Changing an antibody against a phage minor capsid protein

The target is a minor capsid protein from unclassified Caudoviricetes, possibly a single domain of it: MFPDARMLTDTVTIQIQTSEDRYQKPVYSDATISVVKFDRQNIVSGTGNSQIIVATGIVFVYPKFAVIDGSITFDDSLLNSKIVIDDHSYTISTFKPLHEAFSADIFCYEIGVI

The starting antibody Fv, numbered sequentially along each chain, is: VH: QVQLTESGPGLVAPSQSLSITCTVSGFSLTNFPLHWVRQPPGKGLEWLVVITLSGDIEYNSALKSRLSISKDNSKSQVFLKMNSLQTDDTAMYYCARLPQRIYWGQGTTLTVSS VL: DIELTQSPATLSVTPGDSVSLSCRASQSIKRSLHWYQQKSHESPRLLIKYELHLESGIPSRFSGSGSGTDFTLSINSVETEDFGMYFCQQQKGSPVTFGGGTKLEIK

The two are predicted to dock like this:
């Protein structure tokens, strides 16, 4: 079930490395994604006594509602990219696409940040 | 606290060039795009250009041949140049941080008069 | 380019009246519409971001609605400090564009 878009109040900017120049310096692309939700929570990985925190927040991007300014591909290439949320800089640490129940269409992208 | 402050020459003769500077504080130009917008007296707002956090640039296509923008992240400054000024370039010139947590400068007036 | 058309150009009202200002986009911009108030010799003041989200410090008599191409700014019970110019702005597409404005003036 999709959330009410009125609850999607956040804007994020992602700086994605697309290539390197001839001096092996990173070349970046920028994308600003609006009408998203940033939820602060610890996300752990592992079992028992071996759990580690892999993210301290999740950005929820619903393609149905999100407004994208810039060029971005939603896949694992986002990992380790800088993401700016609420005047703070984070690193993308997890990426999880969620599909609709009976199609290949994307319901939501969950972008974990640390 | 976030501040944007424009500085420029005030009065310029026709056919000359405009050089104006936006000095920012309270945030890093490595994290946010910066825009220039102008407003002729008694008229609406006209977008001129953006320089992104990665240094990518997009100009208003109607003015592209006369505009150039650059920035110095270490000085927290963005520089706008406009060539071949005419009297209809008379306007208030604003720098603005858009769209993520929107801030506008106070503006600087340019008058183009012989 | 995405054109924003604001109407009417001028609204003359008495304090206490409720008003609606229109902004129409030339193509769908989803909810990527901002509303600004501008008083003489001042920079634009953000009222509503992304169609319906009231900016911190803005009175609750301001509200936004619409989606897609037709957007409305509503002011319930206009107060004397509300007179001035109102602009809409989109940033779904490049370039950023602004509406031509609606002047709200005292009758």
């Amino acid at each position: 079930m999709f959330p009410d878009a009125r609850m999607l109040t956040d804007t994020v900017t992602i700086q994605i490395q697309t290539s390197e120049d001839r001096y092996q310096k990173p070349v970046y692309s920028d994308a600003t994604i609006s009408v998203v939700k940033f939820d602060r929570q610890n996300i752990v990985s592992g079992t028992g006594n071996s759990q580690i925190i892999v993210a301290t927040g999740i950005v929820f991007v619903y393609p149905k509602f999100a407004v994208i300014d810039g060029s971005i591909t939603f896949d694992d290439s986002l990992l380790n990219s800088k993401i700016v949320i609420d005047d703070h800089s984070y690193t993308i640490s997890t990426f999880k696409p969620l599909h609709e129940a009976f199609s290949a269409d994307i319901f939501c992208y969950e972008i974990g940040v640390i | 606290q976030v501040q944007l402050t424009e500085s420029g020459p005030g009065l310029v003769a026709p056919s000359q060039s405009l050089s104006i500077t936006c000095t920012v504080s309270g945030f890093s130009l490595t994290n946010f795009p910066l825009h220039w917008v102008r407003q002729p007296p008694g008229k609406g707002l006209e977008w001129l250009v953006v320089i992104t956090l990665s240094g990518d640039i997009e100009y208003n296509s109607a003015l592209k041949s006369r505009l150039s923008i650059s920035k110095d992240n270490s000085k927290s400054q963005v520089f706008l140049k406009m060539n071949s000024l005419q009297t209809d370039d008379t306007a208030m010139y604003y720098c603005a941080r858009l769209p993520q947590r929107i801030y506008w400068g106070q503006g600087t007036t340019l008058t183009v008069s012989s | 380019d995405i054109e924003l058309t604001q109407s009417p150009a001028t609204l003359s009202v008495t304090p206490g009246d409720s008003v609606s200002l229109s902004c129409r986009a030339s193509q769908s911009i989803k909810r990527s519409l901002h509303w600004y108030q501008q008083k003489s010799h001042e920079s634009p003041r953000l009222l509503i971001k992304y169609e319906l989200h009231l900016e911190s410090g803005i009175p609750s008599r301001f509200s936004g609605s619409g989606s897609g191409t037709d957007f409305t700014l509503s002011i319930n019970s206009v107060e004397t400090e509300d007179f001035g110019m109102y602009f809409c702005q989109q940033q779904k597409g490049s370039p950023v564009t602004f509406g031509g404005g609606t002047k709200l003036e005292i009758k």

Every structure and binding outcome here is a prediction, with no affinity measurement behind it.

What does heavy Q100H + light L52M do to the starting design? Predicted binding is reduced, so the start remains the incumbent, the best design so far. In CDR-H3, His100 keeps a hydrogen bond to target Thr13 but lacks those Gln100 makes to the backbone of Thr11 and Val84. Light Met52 adds target Ala5 to its contact with Arg6. The missing backbone bonds are the likelier cost.

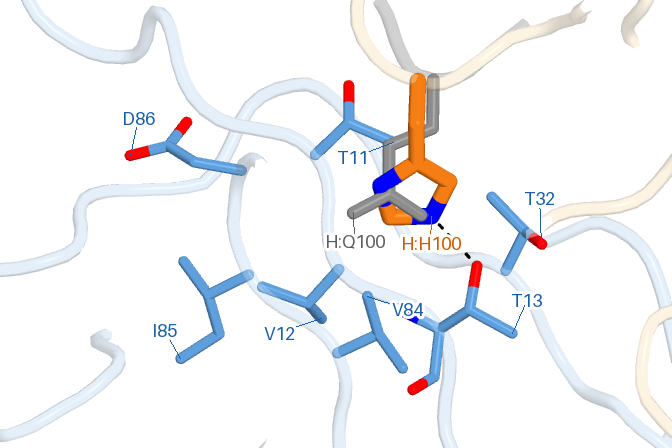
Heavy Q100H near target Thr11, Thr13 and Val84, with the old side chain gray, the new one orange and target residues blue. Only one of the repeated predictions is pictured each time, with dashes for its possible hydrogen bonds; the text follows the consensus of the predictions, so the two can differ.

How does heavy D56N fare in CDR-H2? Predicted binding is improved, and the change is kept. Heavy Asp56 sits close to target Asp30, pairing like charges. Asparagine has nearly the same shape without the charge, and it hydrogen-bonds to the backbone of target Tyr28. Both effects probably help.

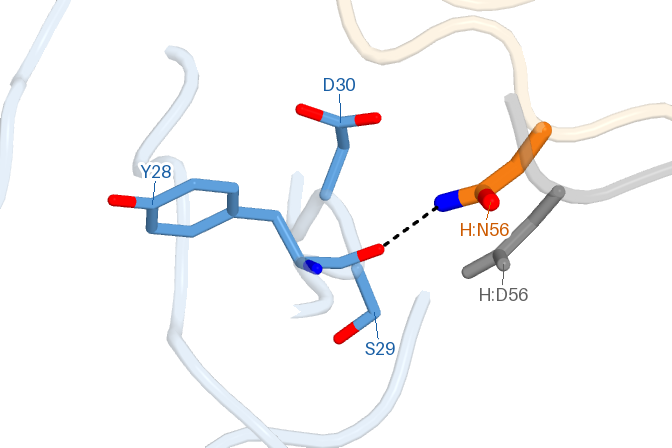
Heavy D56N beside target Tyr28, Ser29 and Asp30.

What comes of heavy G26R + T52V + S54N with light R31K? The variant scores far below the incumbent, and the model cannot place it reliably. In the incumbent, heavy Thr52 and Ser54 hydrogen-bond to target Asp30, and Ser54 also to Gln15. Valine has no hydroxyl and asparagine is bulkier than serine, which may upset this network, though no change can be singled out.

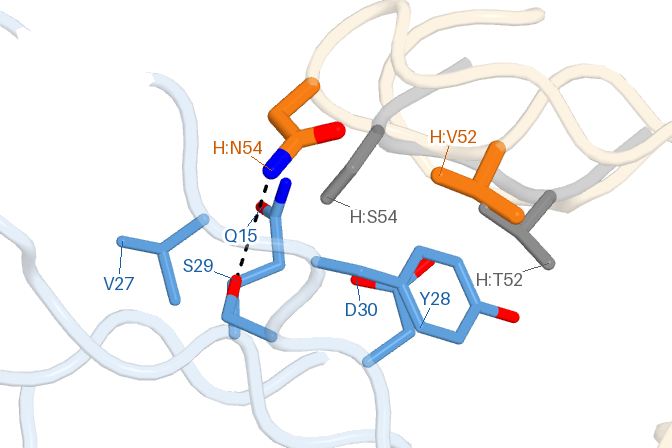
Heavy S54N and T52V near target Gln15, Tyr28 and Asp30.

And heavy G26K with light R31K + S32D + K92G? This step is expected to reduce affinity greatly. Light residue 31 leaves target Ala5, and light Gly92 gives up the contact with Val67. Light Asp32 sets a charge against that nonpolar valine, plausibly a poor match. Heavy Lys26 finds no lasting partner, and heavy Gln100 loses its bond to the backbone of target Thr11.

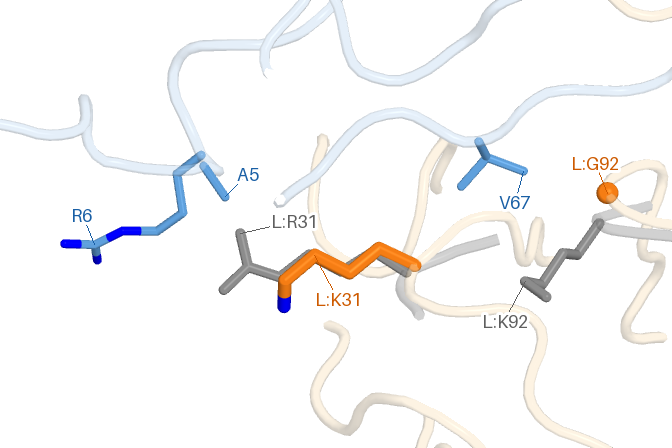
Light R31K and K92G near target Ala5, Arg6 and Val67.

What happens with heavy F27N + S54P? Predicted binding is sharply reduced, and the complex has no dependable structure. Proline offers neither a hydroxyl nor a backbone NH, so it cannot reproduce the bonds from heavy Ser54 to target Gln15 and Asp30. Heavy Phe27 only grazes target Asp87, but replacing it could disturb the shape of CDR-H1.

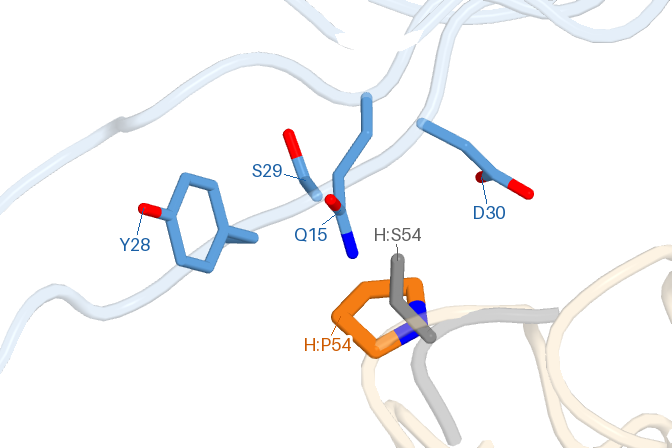
Heavy S54P near target Gln15, Tyr28 and Asp30.

Where does heavy S54D + light Y50R land? It scores far below the incumbent, with its position on the target uncertain. Heavy Asp54 would put a negative charge beside target Asp30. The light change removes a tyrosine that hydrogen-bonds to target Thr11 and Ser34 and lies against Val35. Either could account for the drop.

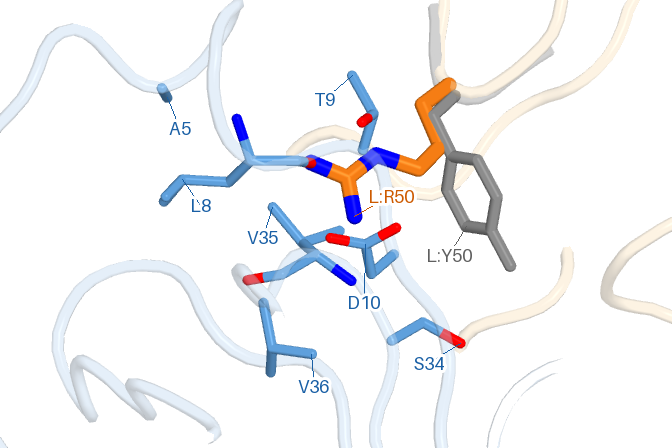
Light Y50R, overlaid on the earlier design's pose, near target Thr9, Ser34 and Val35.

What about heavy F32M + S54T? A large reduction in affinity is expected, again without a trustworthy model of the complex. Threonine keeps the hydroxyl, but its extra methyl may crowd the site by target Gln15 and Asp30. Heavy Met32 also replaces a ring resting on target Asp87, so the cause remains open.

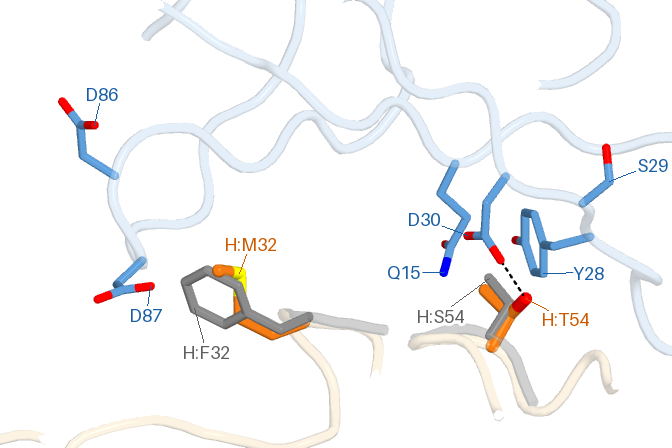
Heavy S54T and F32M near target Gln15, Asp30 and Asp87.

How does heavy N56I + light H53M compare? Predicted binding is reduced. Heavy Ile56 touches target Ser29, but its hydrocarbon side chain cannot keep the bond to the Tyr28 backbone. Light residue 53 shifts from target Arg6 and Thr9 to Val35. Elsewhere, light Lys30 loses its bond to the target Ala66 backbone, and light Arg31 and Lys92 lose contacts, apparently outweighing a new one between light Tyr50 and target Val67.

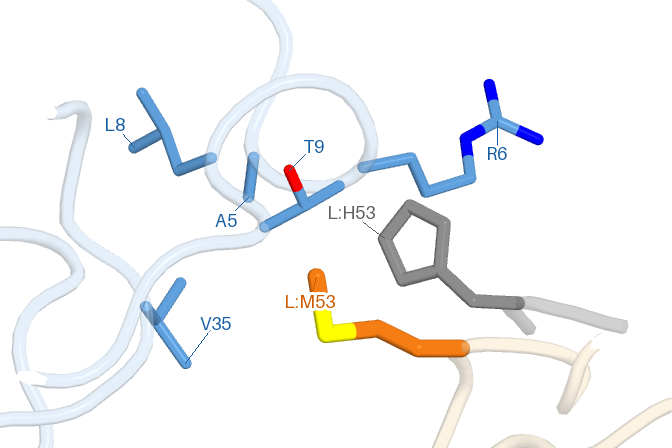
Light H53M among target Arg6, Thr9 and Val35.

What follows from heavy F32V + L53G with light L52M + H53Q? The variant scores above the incumbent and replaces it. Heavy Gly53 trades leucine's contacts with target Thr13 and Asp30 for a backbone hydrogen bond to Asp30. The network rearranges: heavy Thr30 gains a bond to target Gln15 and heavy Asn56 one to the Asp30 backbone, while heavy Thr52 loses its bond to Asp30 and Ser54 its bond to Gln15.

Heavy Val32 only brushes target Asp87, light Met52 stays on Arg6, and light Gln53 keeps Thr9 but leaves Arg6. A closer fit of CDR-H2 may explain the gain, but the changes share the credit.

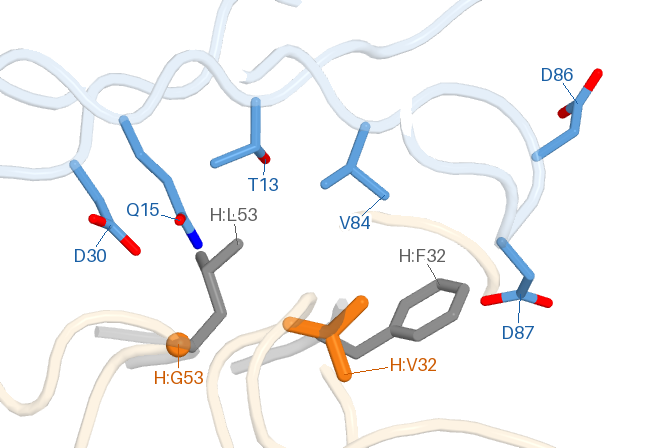
Heavy L53G and F32V near target Thr13, Asp30 and Asp87.

What does light Q53F do in CDR-L2? Predicted binding is greatly reduced. The ring reaches target Arg6 and Leu8 as well as Thr9. However, heavy Ser54 loses its backbone bond to target Asp30, and light Arg31 and Lys92 come away from Ala5 and Val67. The bulky group may nudge the whole antibody out of position.

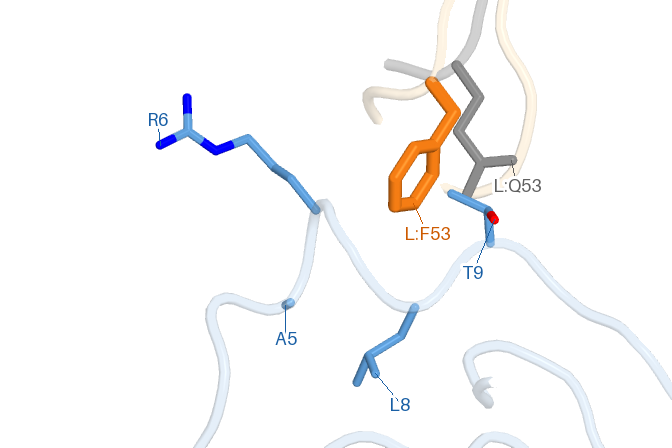
Light Q53F beside target Arg6, Leu8 and Thr9.

And heavy N31L + light S32A? The pair is expected to enhance affinity and is carried forward. Heavy Leu31 gives up asparagine's hydrogen bond to target Lys82 but stays against Val84, while light Ala32 stays against Val67. Each valine now faces a nonpolar partner, which probably suits it. Heavy Ser54 also regains its bond to target Gln15.

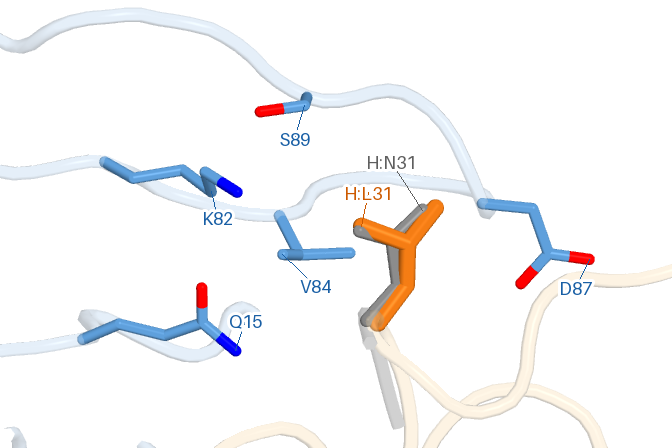
Heavy N31L near target Lys82 and Val84.

How does heavy L31F fare in CDR-H1? It scores below the incumbent. Phenylalanine keeps target Val84 and extends to Asp87 and Ser89. The contacts offer no clear explanation, though the rigid ring may fit less comfortably than leucine.

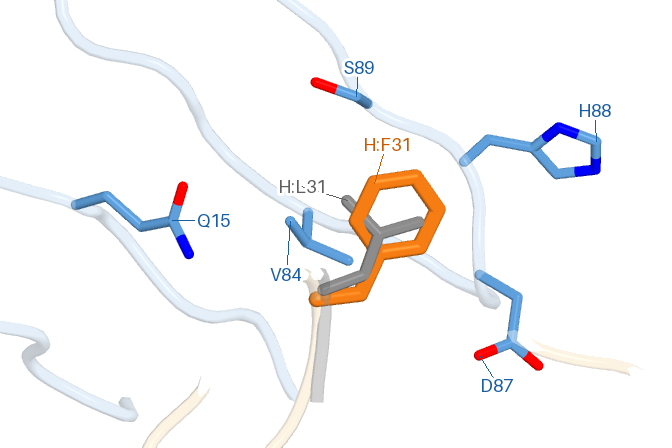
Heavy L31F near target Val84, Asp87 and Ser89.

What is the effect of heavy G53L + Q100H? Predicted binding is reduced. Leu53 recovers its contacts with target Thr13 and Asp30 at the price of glycine's backbone bond, and heavy Thr30 loses its bond to target Gln15. As in the first step, His100 lacks the bonds to the backbone of target Thr11 and Val84. Both changes plausibly cost something.

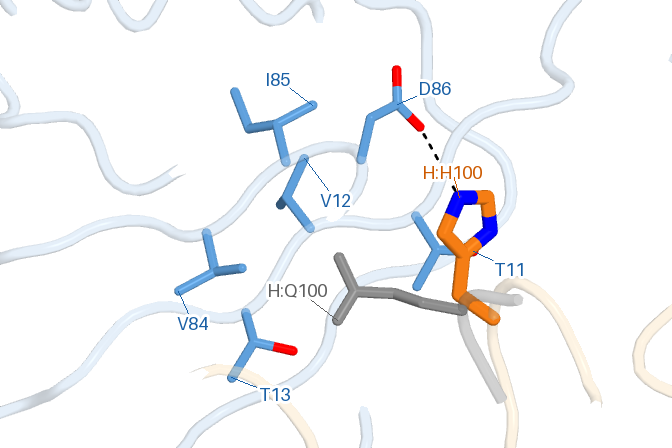
Heavy Q100H near target Thr11, Thr13 and Val84.

What comes of heavy V32I + light K92M? Predicted binding is improved, making this the incumbent. The slightly larger heavy Ile32 rests against target Asp87, and neighboring Leu31 now reaches target Ser89. In CDR-L3, Met92 keeps a long side chain on target Val67 without lysine's charge. Snugger packing at either site could be responsible.

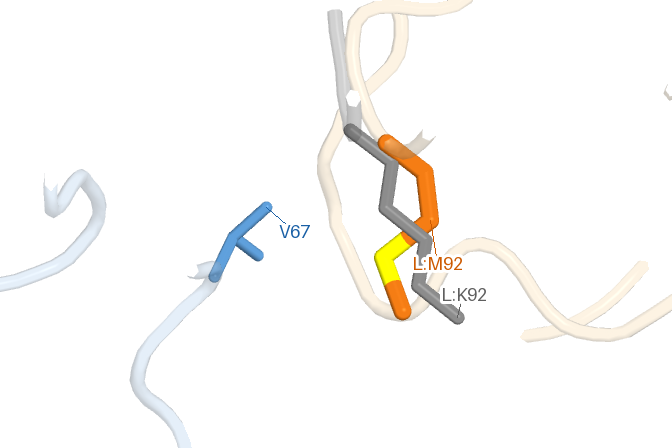
Light K92M beside target Val67.

What does heavy L31F do in this setting? It is expected to reduce affinity. The ring holds target Val84 and Ser89 and adds Gln15, but heavy Ile32 loses its contact with target Asp87. Phenylalanine has now trailed leucine in two backgrounds, suggesting a limit on bulk here.

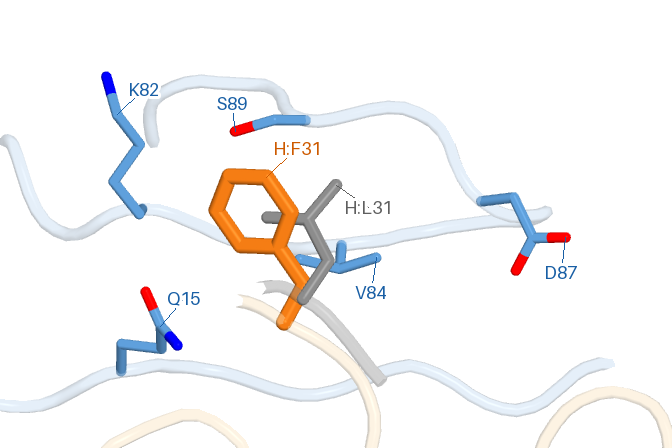
Heavy L31F near target Gln15, Val84 and Ser89.

Where does heavy L31V + light A32S land? It scores below the incumbent. The shorter heavy Val31 keeps target Val84 but no longer reaches Ser89, and light Ser32 returns a hydroxyl to the side of target Val67. A bond gained between light Tyr50 and target Thr11 apparently does not compensate.

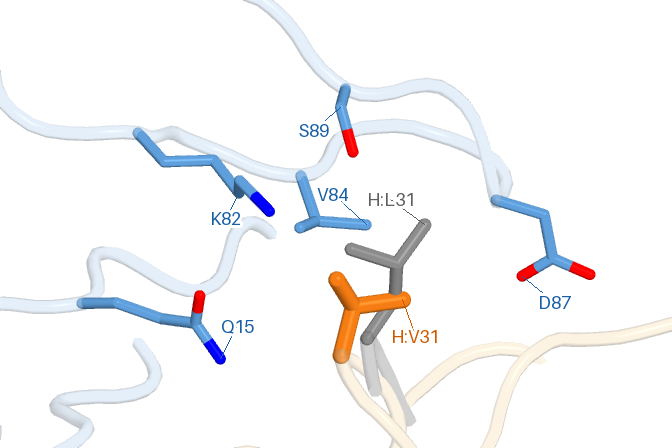
Heavy L31V near target Val84 and Ser89.

What happens with heavy T52P + R97S? Predicted binding is reduced by a wide margin. Ser97 cannot form arginine's salt bridge with target Asp87. Pro52 lacks threonine's bond to target Asp30, and heavy Gly53 and Asn56 lose their bonds to that stretch too. New contacts with target Val12, Asp87 and His88 seem a poor exchange.

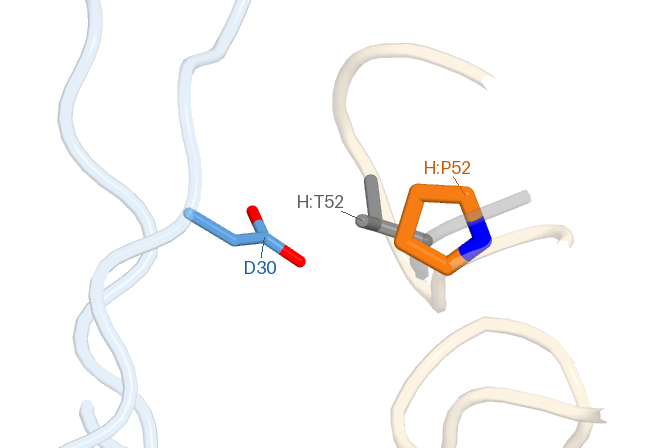
Heavy T52P beside target Asp30.

Which design comes out best overall? It carries heavy N31L + F32I + L53G + D56N and light S32A + L52M + H53Q + K92M. It scores far above the start in predicted binding, and its interface is modelled with confidence.

Its sequence is: VH: QVQLTESGPGLVAPSQSLSITCTVSGFSLTLIPLHWVRQPPGKGLEWLVVITGSGNIEYNSALKSRLSISKDNSKSQVFLKMNSLQTDDTAMYYCARLPQRIYWGQGTTLTVSS VL: DIELTQSPATLSVTPGDSVSLSCRASQSIKRALHWYQQKSHESPRLLIKYEMQLESGIPSRFSGSGSGTDFTLSINSVETEDFGMYFCQQQMGSPVTFGGGTKLEIK

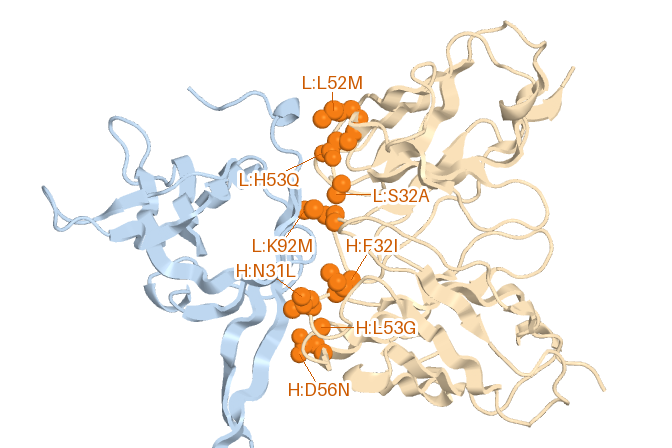
The final complex, with the target pale blue, the binder pale orange and side chains that differ from the start as orange spheres.

What does this target want from a binder? Around target Gln15, Tyr28 and Asp30, the predictions favor small, uncharged hydrogen-bonding residues: heavy Thr52, Gly53, Ser54 and Asn56. Acidic residues and proline are best avoided there. Every variant replacing Ser54 scores far lower, although each carries other changes too.

Target Asp87 is served by a salt bridge from heavy Arg97 and contact from Ile32. Beside target Val84, a mid-sized aliphatic residue, heavy Leu31, is favored over phenylalanine. Heavy Gln100, which finishes against target Thr11 and bonded to the Asp86 backbone, appears preferable to histidine.

On the light chain, the predictions favor nonpolar Ala32 and Met92 against target Val67, with Lys30 bonding to the Ala66 backbone and Tyr50 covering Ser34 and Val35. Light Arg31, Met52 and Gln53 meet target Ala5, Arg6 and Thr9. Phenylalanine is to be avoided at light 53, where, as at heavy 31, touching more of the target brings weaker predicted binding.